# An antibody Fv against ribosomal protein uL23

## The starting interface

The starting design was an antibody Fv set against uL23, a protein of the large ribosomal subunit from Gammaproteobacteria.

Target: MKTELYSIIKSPYLTEKVSSLMGESNQYAFKVDINATKLQVKKAIEGYFSVDVEDVNIIKVKGKTKRSRYRIRKKSDWKKAYVKLADGQSIEVTSE

Starting heavy and light chains: VH: EVQLVESGGGLVQPGGSLRLSCAASGFTFRYYKIHWVRQAPGKGLEWVGLIIVMFRYLIYDPKFQDRATISADNSKNTAYLQMNSLRAEDTAVYYCARGPGFYLDYWGQGTLVTVSS VL: DIQMTQSPSSLSASVGDRVTITCRASRDIGNNLNWYQQKPGKAPKVLIYYASNLAEGVPSRFSGSGSGTDYTLTISSLQPEDFATYYCLQDKHNPATFGQGTKVEIK

Co-folded model of the target and the binder:
């Protein structure tokens, strides 16, 4: 059993740009694990939602440096995945 | 250790309501689906619905959709099943179960709901 | 809704017997078929997931096979602790649906 596979998806990722893609091309965006592969993302989304995933595109996003009054922290790198579903399928996804 | 514990069952009059709770521990709650499954005495298993916790995404068997509400509170690691307009045929043991994808790997012990005049 | 039909509804068998239970879906479920064991008064326990994968901690005498609409659970040599009711479940199509169950009893 591979419970770790289903922890690959970290959250929905909704921005103004992503909302436009959802309306035009049946694509959905997710924040995913830094070590996620396209196949892992495909399997996880299909398992969560019982849908057929046609395509996955993954983009690595570099972490930003964040300052507080008395310290500096660098945020971790992360990945976002754009997932295209088969025609006639949809997911209603809201922000976390 | 993964645990699911149902509570909130009991005796209720026809037409009444109950809210069942499913307290989870030993895993990262937001990464999983929580299913509700019931079993009338001497009968088979019947799927009620689920929540995909991370997305608050709900799927119901249509026969329950007008009178069942599934929800979750991630801060309390707890899922809920609210049932309204209860009837005698709703008498059953109600289970919650965890779903990492295509199957239910851990189940609670169940909580009995009895609907009787 | 996908109807799941198990056969047989019940059977009697002796320790050591080979037991075969079938589950038929009303349409293709793409190997999203799971098997559960339930003993009286207890919660179900997963045996097989995705048609043929043995769940963690499940003895190797259990196996699953099949594809499309026809699936089989096999117990190669029945043990005393295997007398229980067995259910298949599909969750490819909403709503998820269980078979009606197969009760395995001691002969």
């Amino acid at each position: 059993m591979k419970t770790e596979l289903y922890s690959i998806i970290k959250s929905p990722y909704l921005t103004e740009k992503v909302s436009s893609l959802m309306g035009e091309s049946n694509q959905y965006a997710f924040k995913v694990d830094i070590n996620a592969t396209k196949l892992q993302v495909k399997k996880a989304i299909e398992g969560y939602f019982s849908v057929d995933v046609e395509d996955v595109n993954i983009i690595k996003v570099k972490g930003k440096t964040k300052r507080s009054r008395y310290r500096i922290r660098k945020k971790s790198d992360w990945k976002k995945a754009y997932v295209k579903l088969a025609d006639g399928q949809s997911i209603e996804v809201t922000s976390e | 250790e993964v645990q699911l514990v149902e509570s909130g069952g009991g005796l209720v009059q026809p037409g009444g309501s109950l809210r069942l709770s499913c307290a989870a521990s030993g895993f990262t709650f937001r990464y999983y689906k929580i299913h509700w499954v019931r079993q009338a005495p001497g009968k088979g298993l019947e799927w009620v619905g689920l929540i995909i916790v991370m997305f608050r995404y709900l799927i119901y068997d249509p026969k329950f959709q007008d009178r069942a509400t599934i929800s979750a509170d991630n801060s309390k690691n707890t899922a809920y099943l609210q049932m309204n307009s209860l009837r005698a045929e709703d008498t059953a043991v109600y289970y919650c179960a965890r779903g990492p994808g295509f199957y239910l790997d851990y189940w609670g012990q169940g909580t009995l709901v009895t609907v009787s005049s | 809704d996908i109807q799941m039909t198990q056969s047989p509804s019940s059977l009697s068998a002796s320790v050591g017997d080979r037991v075969t239970i079938t589950c038929r879906a009303s349409r293709d479920i793409g190997n999203n078929l799971n098997w559960y064991q339930q003993k009286p008064g207890k919660a179900p326990k997963v045996l097989i997931y995705y048609a043929s994968n043995l769940a963690e901690g499940v003895p190797s005498r259990f196996s699953g096979s099949g594809s499309g609409t026809d699936y089989t659970l096999t117990i190669s040599s029945l043990q005393p602790e295997d007398f229980a009711t067995y259910y298949c479940l599909q969750d490819k199509h909403n709503p998820a649906t269980f078979g009606q169950g197969t009760k395995v009893e001691i002969k």

All structures and outcomes here came from prediction, and none was measured. Numbering is sequential along each chain, and binder residues are labelled heavy or light.

Heavy CDR2 laid Ile52, Met54, Phe55 and Tyr57 on a largely hydrophobic target patch around Ile9, Pro12, Phe30, Tyr48 and Phe49. In CDR1, heavy Arg30, Tyr31 and Lys33 made hydrogen bonds to target Lys10, Gly47 and Tyr48. Heavy CDR3 lay against target Met1, Tyr6, Glu46 and Gly47, while light CDR3 reached target Ser50 and Asp52. Each step was compared with the parent, the best design up to that point.

## Light CDR3 and the heavy-chain loops

Step 1 introduced light D91I, and predicted binding was stronger. The aspartate's backbone had hydrogen-bonded to target Ser50, which the isoleucine only grazed. Light Lys92 took over that bond and lost its salt bridge to target Asp52, while heavy Phe102 gained packing on target Ser50. Removing a negative charge near an acidic target residue may have helped. This became the parent.

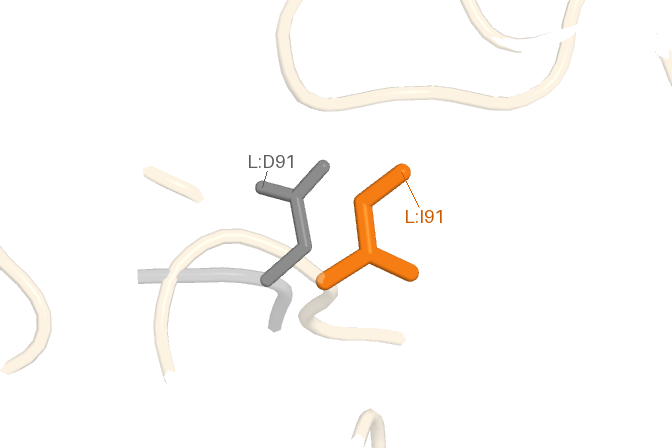
Light D91I, with no target residue near enough to draw; close-ups show old side chains in gray, new ones in orange and target residues in blue. These views use one predicted model apiece and draw its polar contacts as dashes; the text goes by what most predictions agree on, which may be fewer bonds.

Step 2 paired heavy M54R with heavy Y57F and was far inferior by the score. The methionine had packed against target Ile9 and Lys10, and the tyrosine against target Phe49, Ile91 and Glu92. The variant could not be placed reliably. Arginine might suit this greasy patch poorly, but neither substitution was isolated.

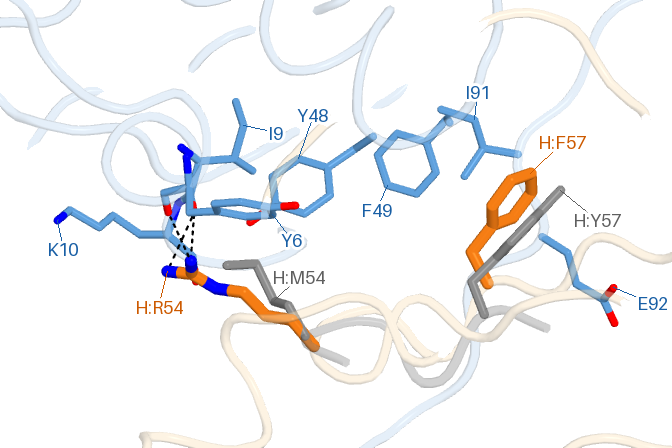
Heavy M54R and Y57F with target Ile9, Lys10, Phe49, Ile91 and Glu92.

In step 3, heavy F102H and light K92Y together were expected to enhance affinity. The phenylalanine had rested on target Gly47 and Ser50; histidine stayed on Gly47 and used its polar ring to hydrogen-bond to the target Glu46 backbone. Light Tyr92 kept the backbone bond to target Ser50 and added packing there. Heavy Lys33 also gained a bond to the target Tyr48 backbone. Both substitutions were carried forward, their shares of the gain unknown.

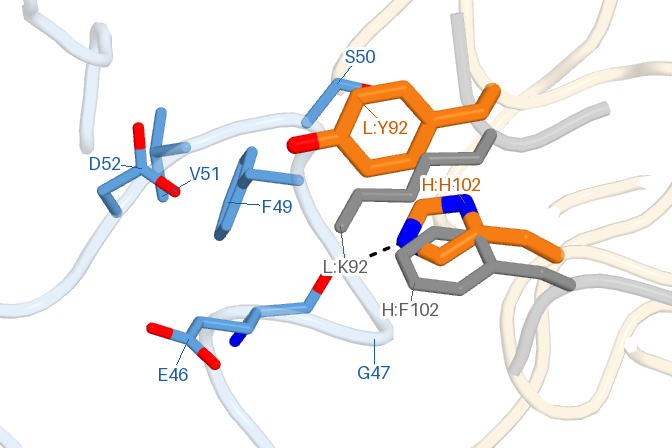
Heavy F102H and light K92Y with target Glu46, Gly47, Ser50 and Asp52.

## The heavy chain around target Tyr6 and Gly47

Heavy Y32R with heavy G101D, step 4, was expected to hurt badly. Arginine reached target Thr3 with a hydrogen bond, where tyrosine had made no lasting contact. Aspartate kept the glycine's backbone bond to target Tyr6 and added another, but heavy Tyr31 lost its packing on that ring. Charged groups are costly to strip of water, which may have outweighed the new bonds.

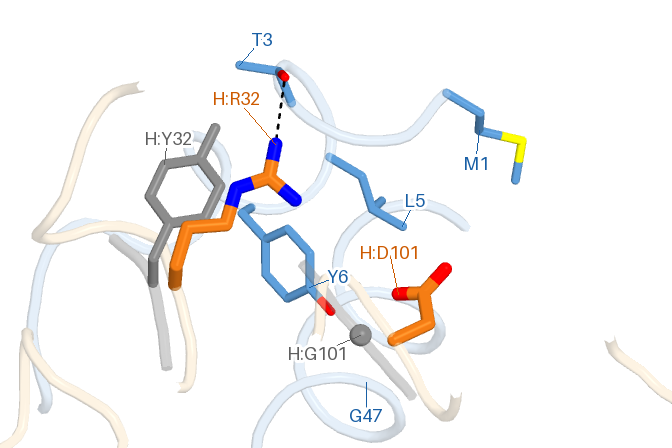
Heavy Y32R and G101D with target Thr3 and Tyr6.

Step 5 tried heavy Y32H alone, and predicted binding was essentially unchanged. Unlike the tyrosine, the histidine packed on target Tyr6, but this brought no clear gain and the parent stayed.

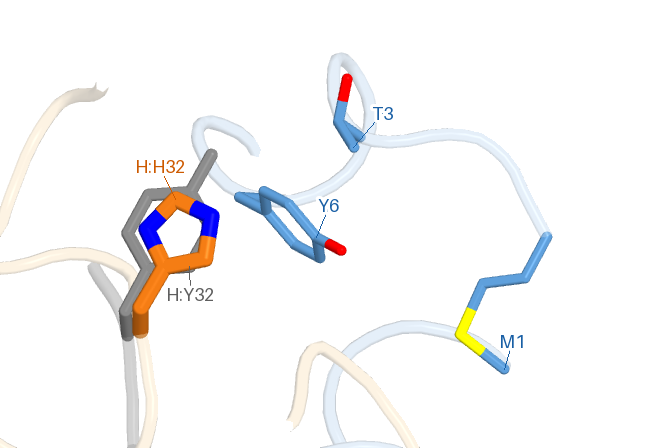
Heavy Y32H with target Met1, Thr3 and Tyr6.

Step 6 combined heavy Y57F and G101P, giving much weaker predicted binding. Phenylalanine kept the tyrosine's contacts and added target Ile91. Proline packed on target Leu5, Tyr6, Gly47 and Tyr48, but the glycine's backbone bond to Tyr6 vanished, as did the bonds from heavy Lys33 to target Tyr48 and heavy His102 to target Glu46. Any replacement for glycine restricts the backbone, so the loop may have fitted less well, although Y57F could also have been responsible.

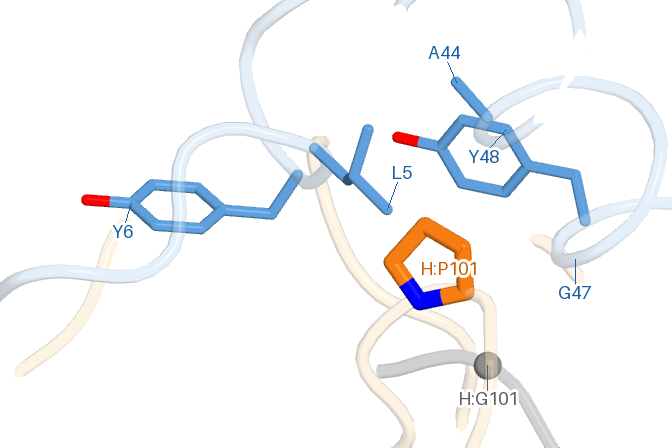
Heavy G101P with target Leu5, Tyr6, Gly47 and Tyr48.

With heavy R30Y and H102F in step 7, the design was level with the parent by the score. Tyrosine gave up the arginine's bond to the target Lys10 backbone. Phenylalanine traded the histidine's bond for packing across target Glu46, Gly47 and Phe49. Neither bond appeared essential, unless the two effects cancelled. The pair was not kept.

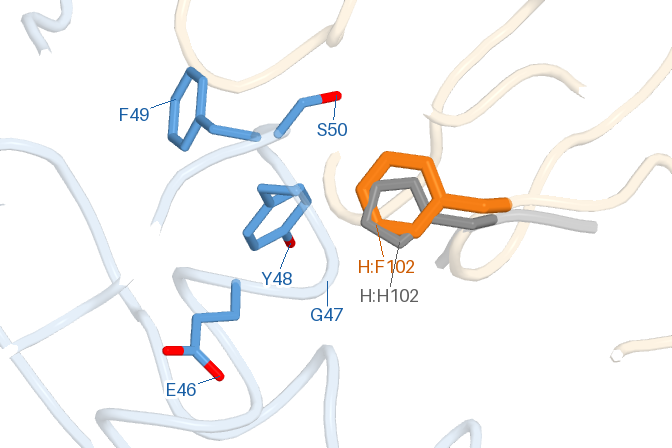
Heavy H102F with target Glu46, Gly47 and Phe49.

Step 8 joined heavy Y32H to heavy V53A and was superior by the score. Neither original residue had held a steady contact. Histidine again packed on target Tyr6, and alanine merely brushed target Glu96. Nearby, heavy Met54 gained target Tyr48 and heavy Phe55 gained target Ile9 and Val93, while heavy Ile52 left target Phe49 and heavy Tyr57 left target Glu92. Since Y32H alone had been neutral, the smaller alanine, by itself or with the histidine, probably let CDR2 settle differently. Both entered the parent.

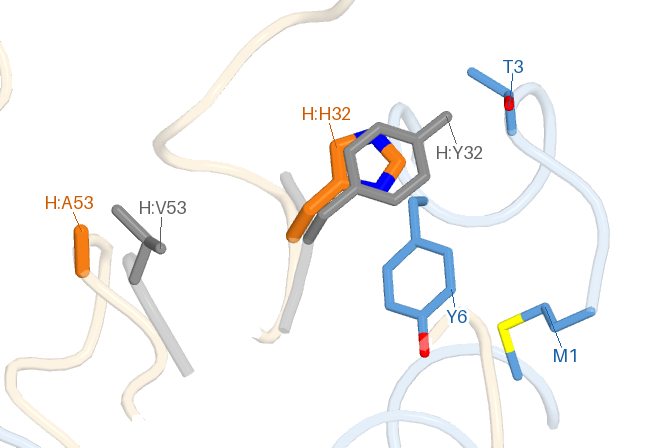
Heavy Y32H and V53A with target Met1, Thr3 and Tyr6.

## The light chain near target Asp52

Light H93R, in step 9, was expected neither to help nor to hurt. Arginine formed a salt bridge with target Asp52, where histidine had lacked a stable contact. However, hydrogen bonds to target Glu46 and Tyr48 were lost, and the Ser50 bond passed from light Tyr92 to light Ile91. Gains and losses may have balanced, and the parent stood.

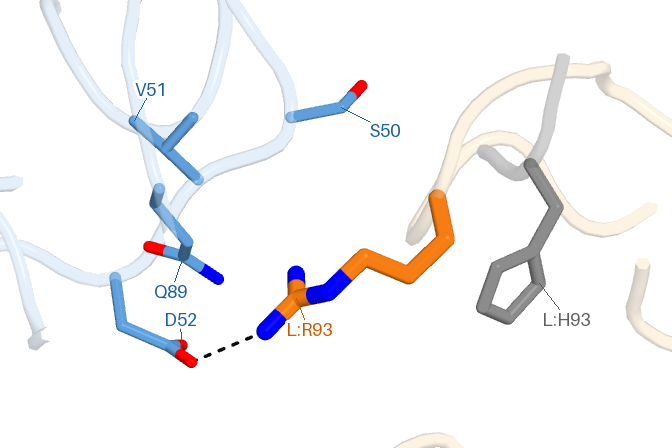
Light H93R with target Ser50, Val51 and Asp52.

Step 10, light G30R, was expected to reduce affinity. This CDR1 glycine had no steady partner, and arginine again bridged to target Asp52. Heavy Lys33 lost its bond to target Tyr48, and light Tyr92 its packing on target Ser50. An exposed salt bridge competes with water and may have paid too little to cover the disturbance.

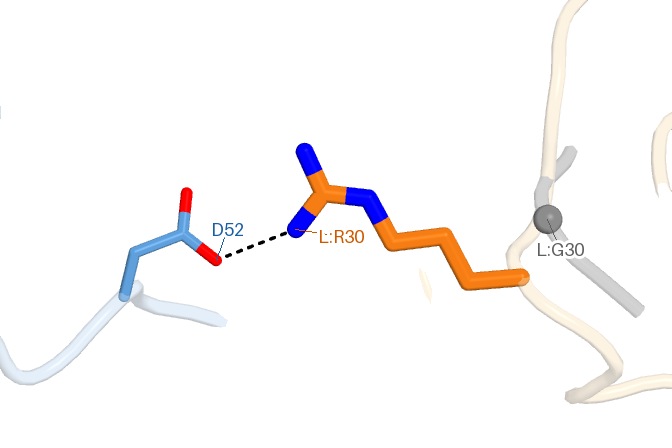
Light G30R with target Asp52.

## The central patch and its edges

For heavy R98W, step 11, predicted binding was weaker. Neither residue engaged the target steadily. Heavy Pro100 exchanged packing on target Tyr6 for a backbone bond, and the heavy His102 bond and light Tyr92 packing disappeared. The effect looked indirect, perhaps a bulky ring shifting the base of CDR3.

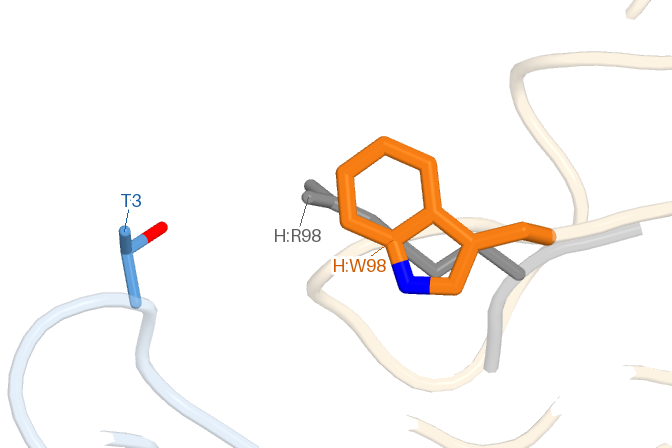
Heavy R98W with target Thr3.

Step 12 put heavy M54L alongside light G30R and was expected to reduce affinity sharply. Methionine had spanned target Ile9, Lys10, Ser11 and Tyr48; leucine touched only Lys10. The salt bridge to target Asp52 returned, but hydrogen bonds to target Lys10, Tyr48 and Thr94 went. The drop exceeded that of G30R alone, suggesting that branched leucine could not replace the long, flexible methionine.

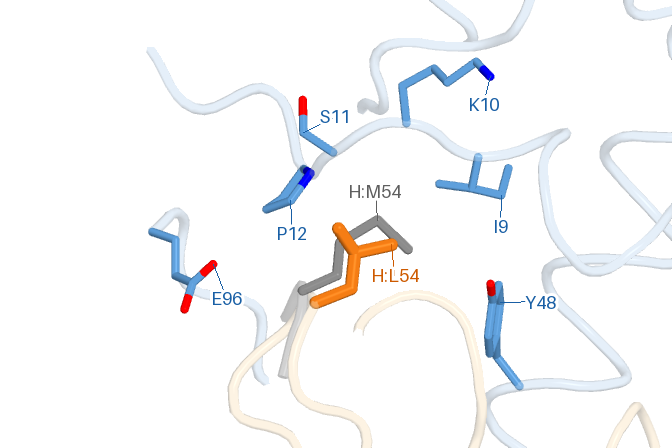
Heavy M54L with target Ile9, Lys10, Ser11 and Tyr48.

Heavy R30K plus Y57E made step 13 far inferior by the score. The arginine had bonded to the target Lys10 backbone and paired with target Glu96, and the tyrosine had rested on target Phe49. No trustworthy binding mode emerged. Glutamate near a hydrophobic ring and target Glu92 was a plausible, though unisolated, cause.

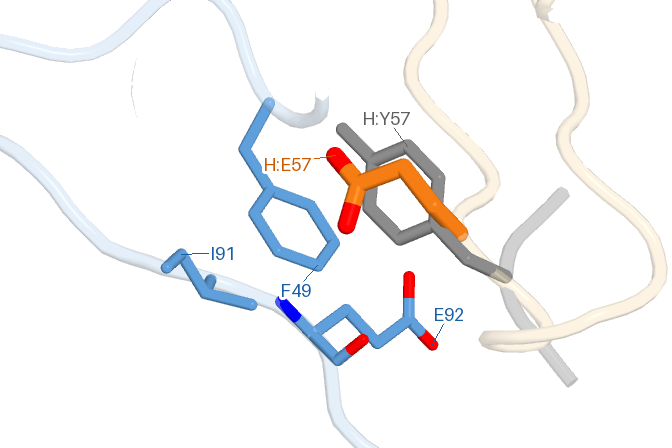
Heavy Y57E with target Phe49, Ile91 and Glu92.

In step 14, heavy I52Y alone left predicted binding much weaker. Isoleucine had packed on target Tyr48, and with tyrosine the model found no convincing placement. The larger ring probably lacked room.

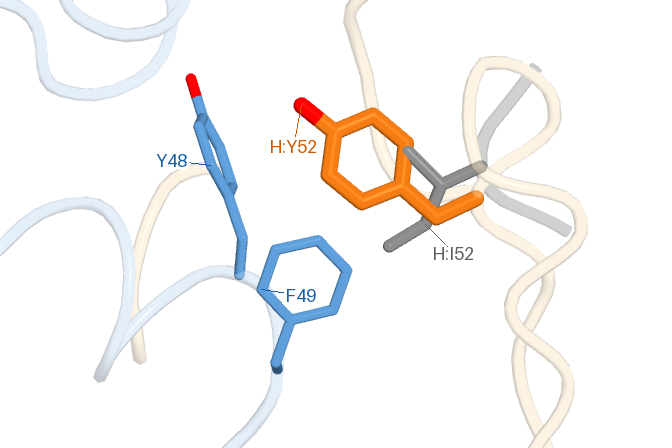
Heavy I52Y with target Tyr48 and Phe49.

Step 15 made light I91L and H93R, with little expected effect on affinity. Where isoleucine had only grazed target Ser50, leucine took over the backbone bond from light Tyr92. Arginine bridged to target Asp52 and packed on target Ser50 and Val51. The bonds to target Glu46 and Tyr48 were lost, as in step 9, and the parent was retained.

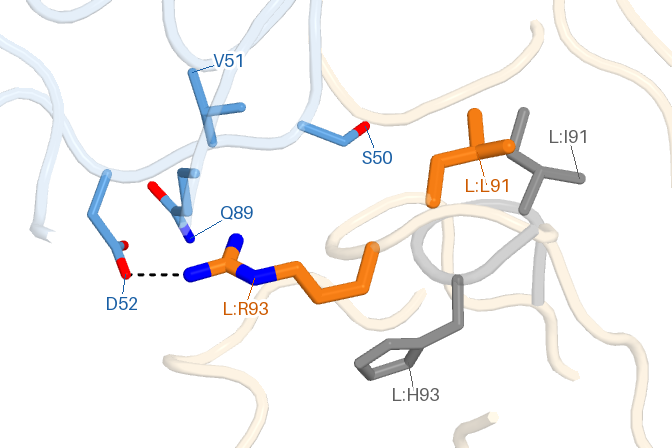
Light I91L and H93R with target Ser50, Val51 and Asp52.

Heavy Y31R and Y57I, step 16, were expected to hurt severely. Heavy Tyr31 had packed on target Ser7 and bonded through its backbone to target Tyr48, while heavy Tyr57 had covered target Phe49. With both rings gone the pose was uncertain, and either loss could have mattered.

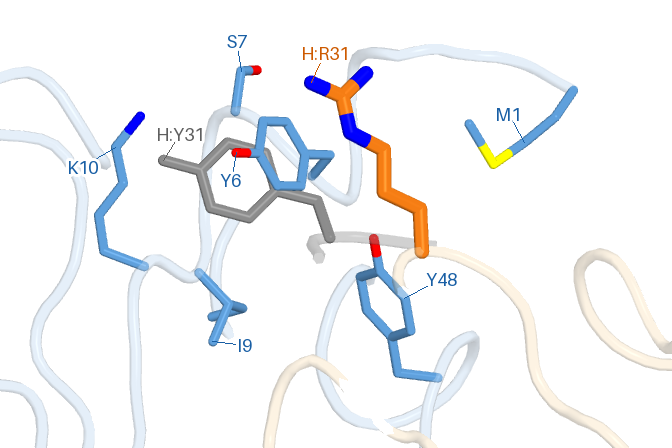
Heavy Y31R with target Tyr6, Ser7 and Tyr48.

Step 17, heavy G99A with G101R, was inferior by the score. Heavy position 99 stayed without steady contact. Arginine packed on target Lys2, Leu5 and Gly47, where glycine had just skimmed target Met1 and Gly47. The added contacts did not explain the decline; lost glycine flexibility might.

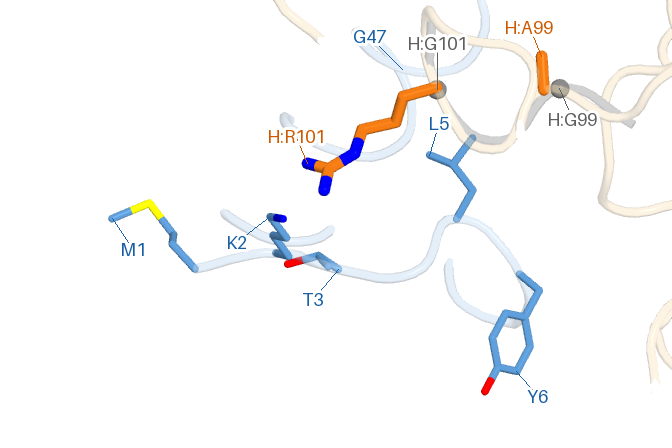
Heavy G99A and G101R with target Lys2, Leu5 and Gly47.

After heavy R56H and Y57W in step 18, predicted binding was far weaker. The arginine had lain along target Ser95 and Glu96, and the tyrosine on target Phe49. The variant's position could not be settled, so it was unclear whether the shorter histidine or the bulkier tryptophan cost more.

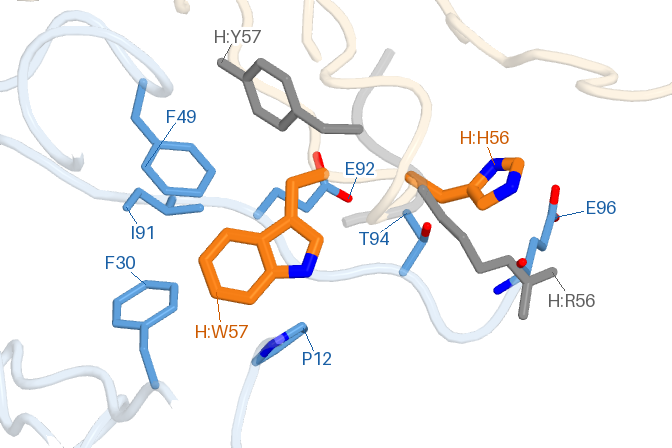
Heavy R56H and Y57W with target Phe49, Glu92 and Glu96.

## The interface as a whole

The best design was the parent from step 8, carrying light D91I and K92Y and heavy Y32H, V53A and F102H. It was far superior to the start by the score, with a confidently predicted interface.

Final heavy and light chains: VH: EVQLVESGGGLVQPGGSLRLSCAASGFTFRYHKIHWVRQAPGKGLEWVGLIIAMFRYLIYDPKFQDRATISADNSKNTAYLQMNSLRAEDTAVYYCARGPGHYLDYWGQGTLVTVSS VL: DIQMTQSPSSLSASVGDRVTITCRASRDIGNNLNWYQQKPGKAPKVLIYYASNLAEGVPSRFSGSGSGTDYTLTISSLQPEDFATYYCLQIYHNPATFGQGTKVEIK

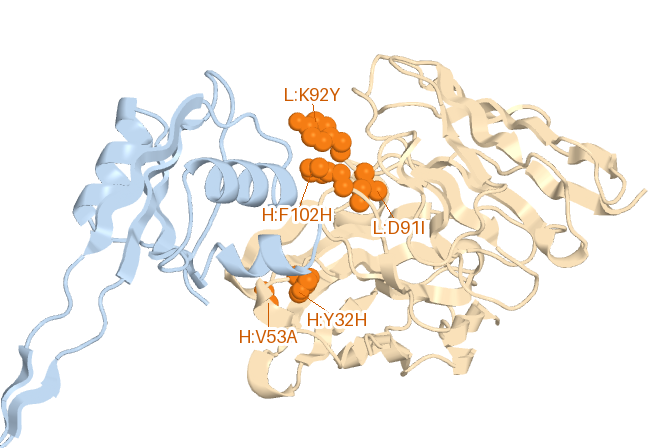
The final complex, with the target pale blue, the binder pale orange and side chains that differ from the start as orange spheres.

The predictions favored hydrophobic cover of target Ile9, Pro12, Phe30, Tyr48 and Phe49: compact heavy Ile52, flexible heavy Met54 and aromatic heavy Phe55 and Tyr57, with a small residue at heavy 53. Every variant replacing heavy Tyr57 or Gly101 fared worse, though always with a second substitution. Around this core, heavy Tyr31 and Lys33 supplied hydrogen bonds to target Gly47 and Tyr48, and heavy Arg30 and Arg56 met target Glu96. Either histidine or phenylalanine seemed acceptable at heavy 102, and uncharged residues suited light 91 and 92, near target Ser50.

The predictions argued against extra bulk at heavy 52 or 98, replacing the heavy CDR3 glycines, putting charge into the hydrophobic patch, and adding salt bridges to target Asp52, which never brought a net gain.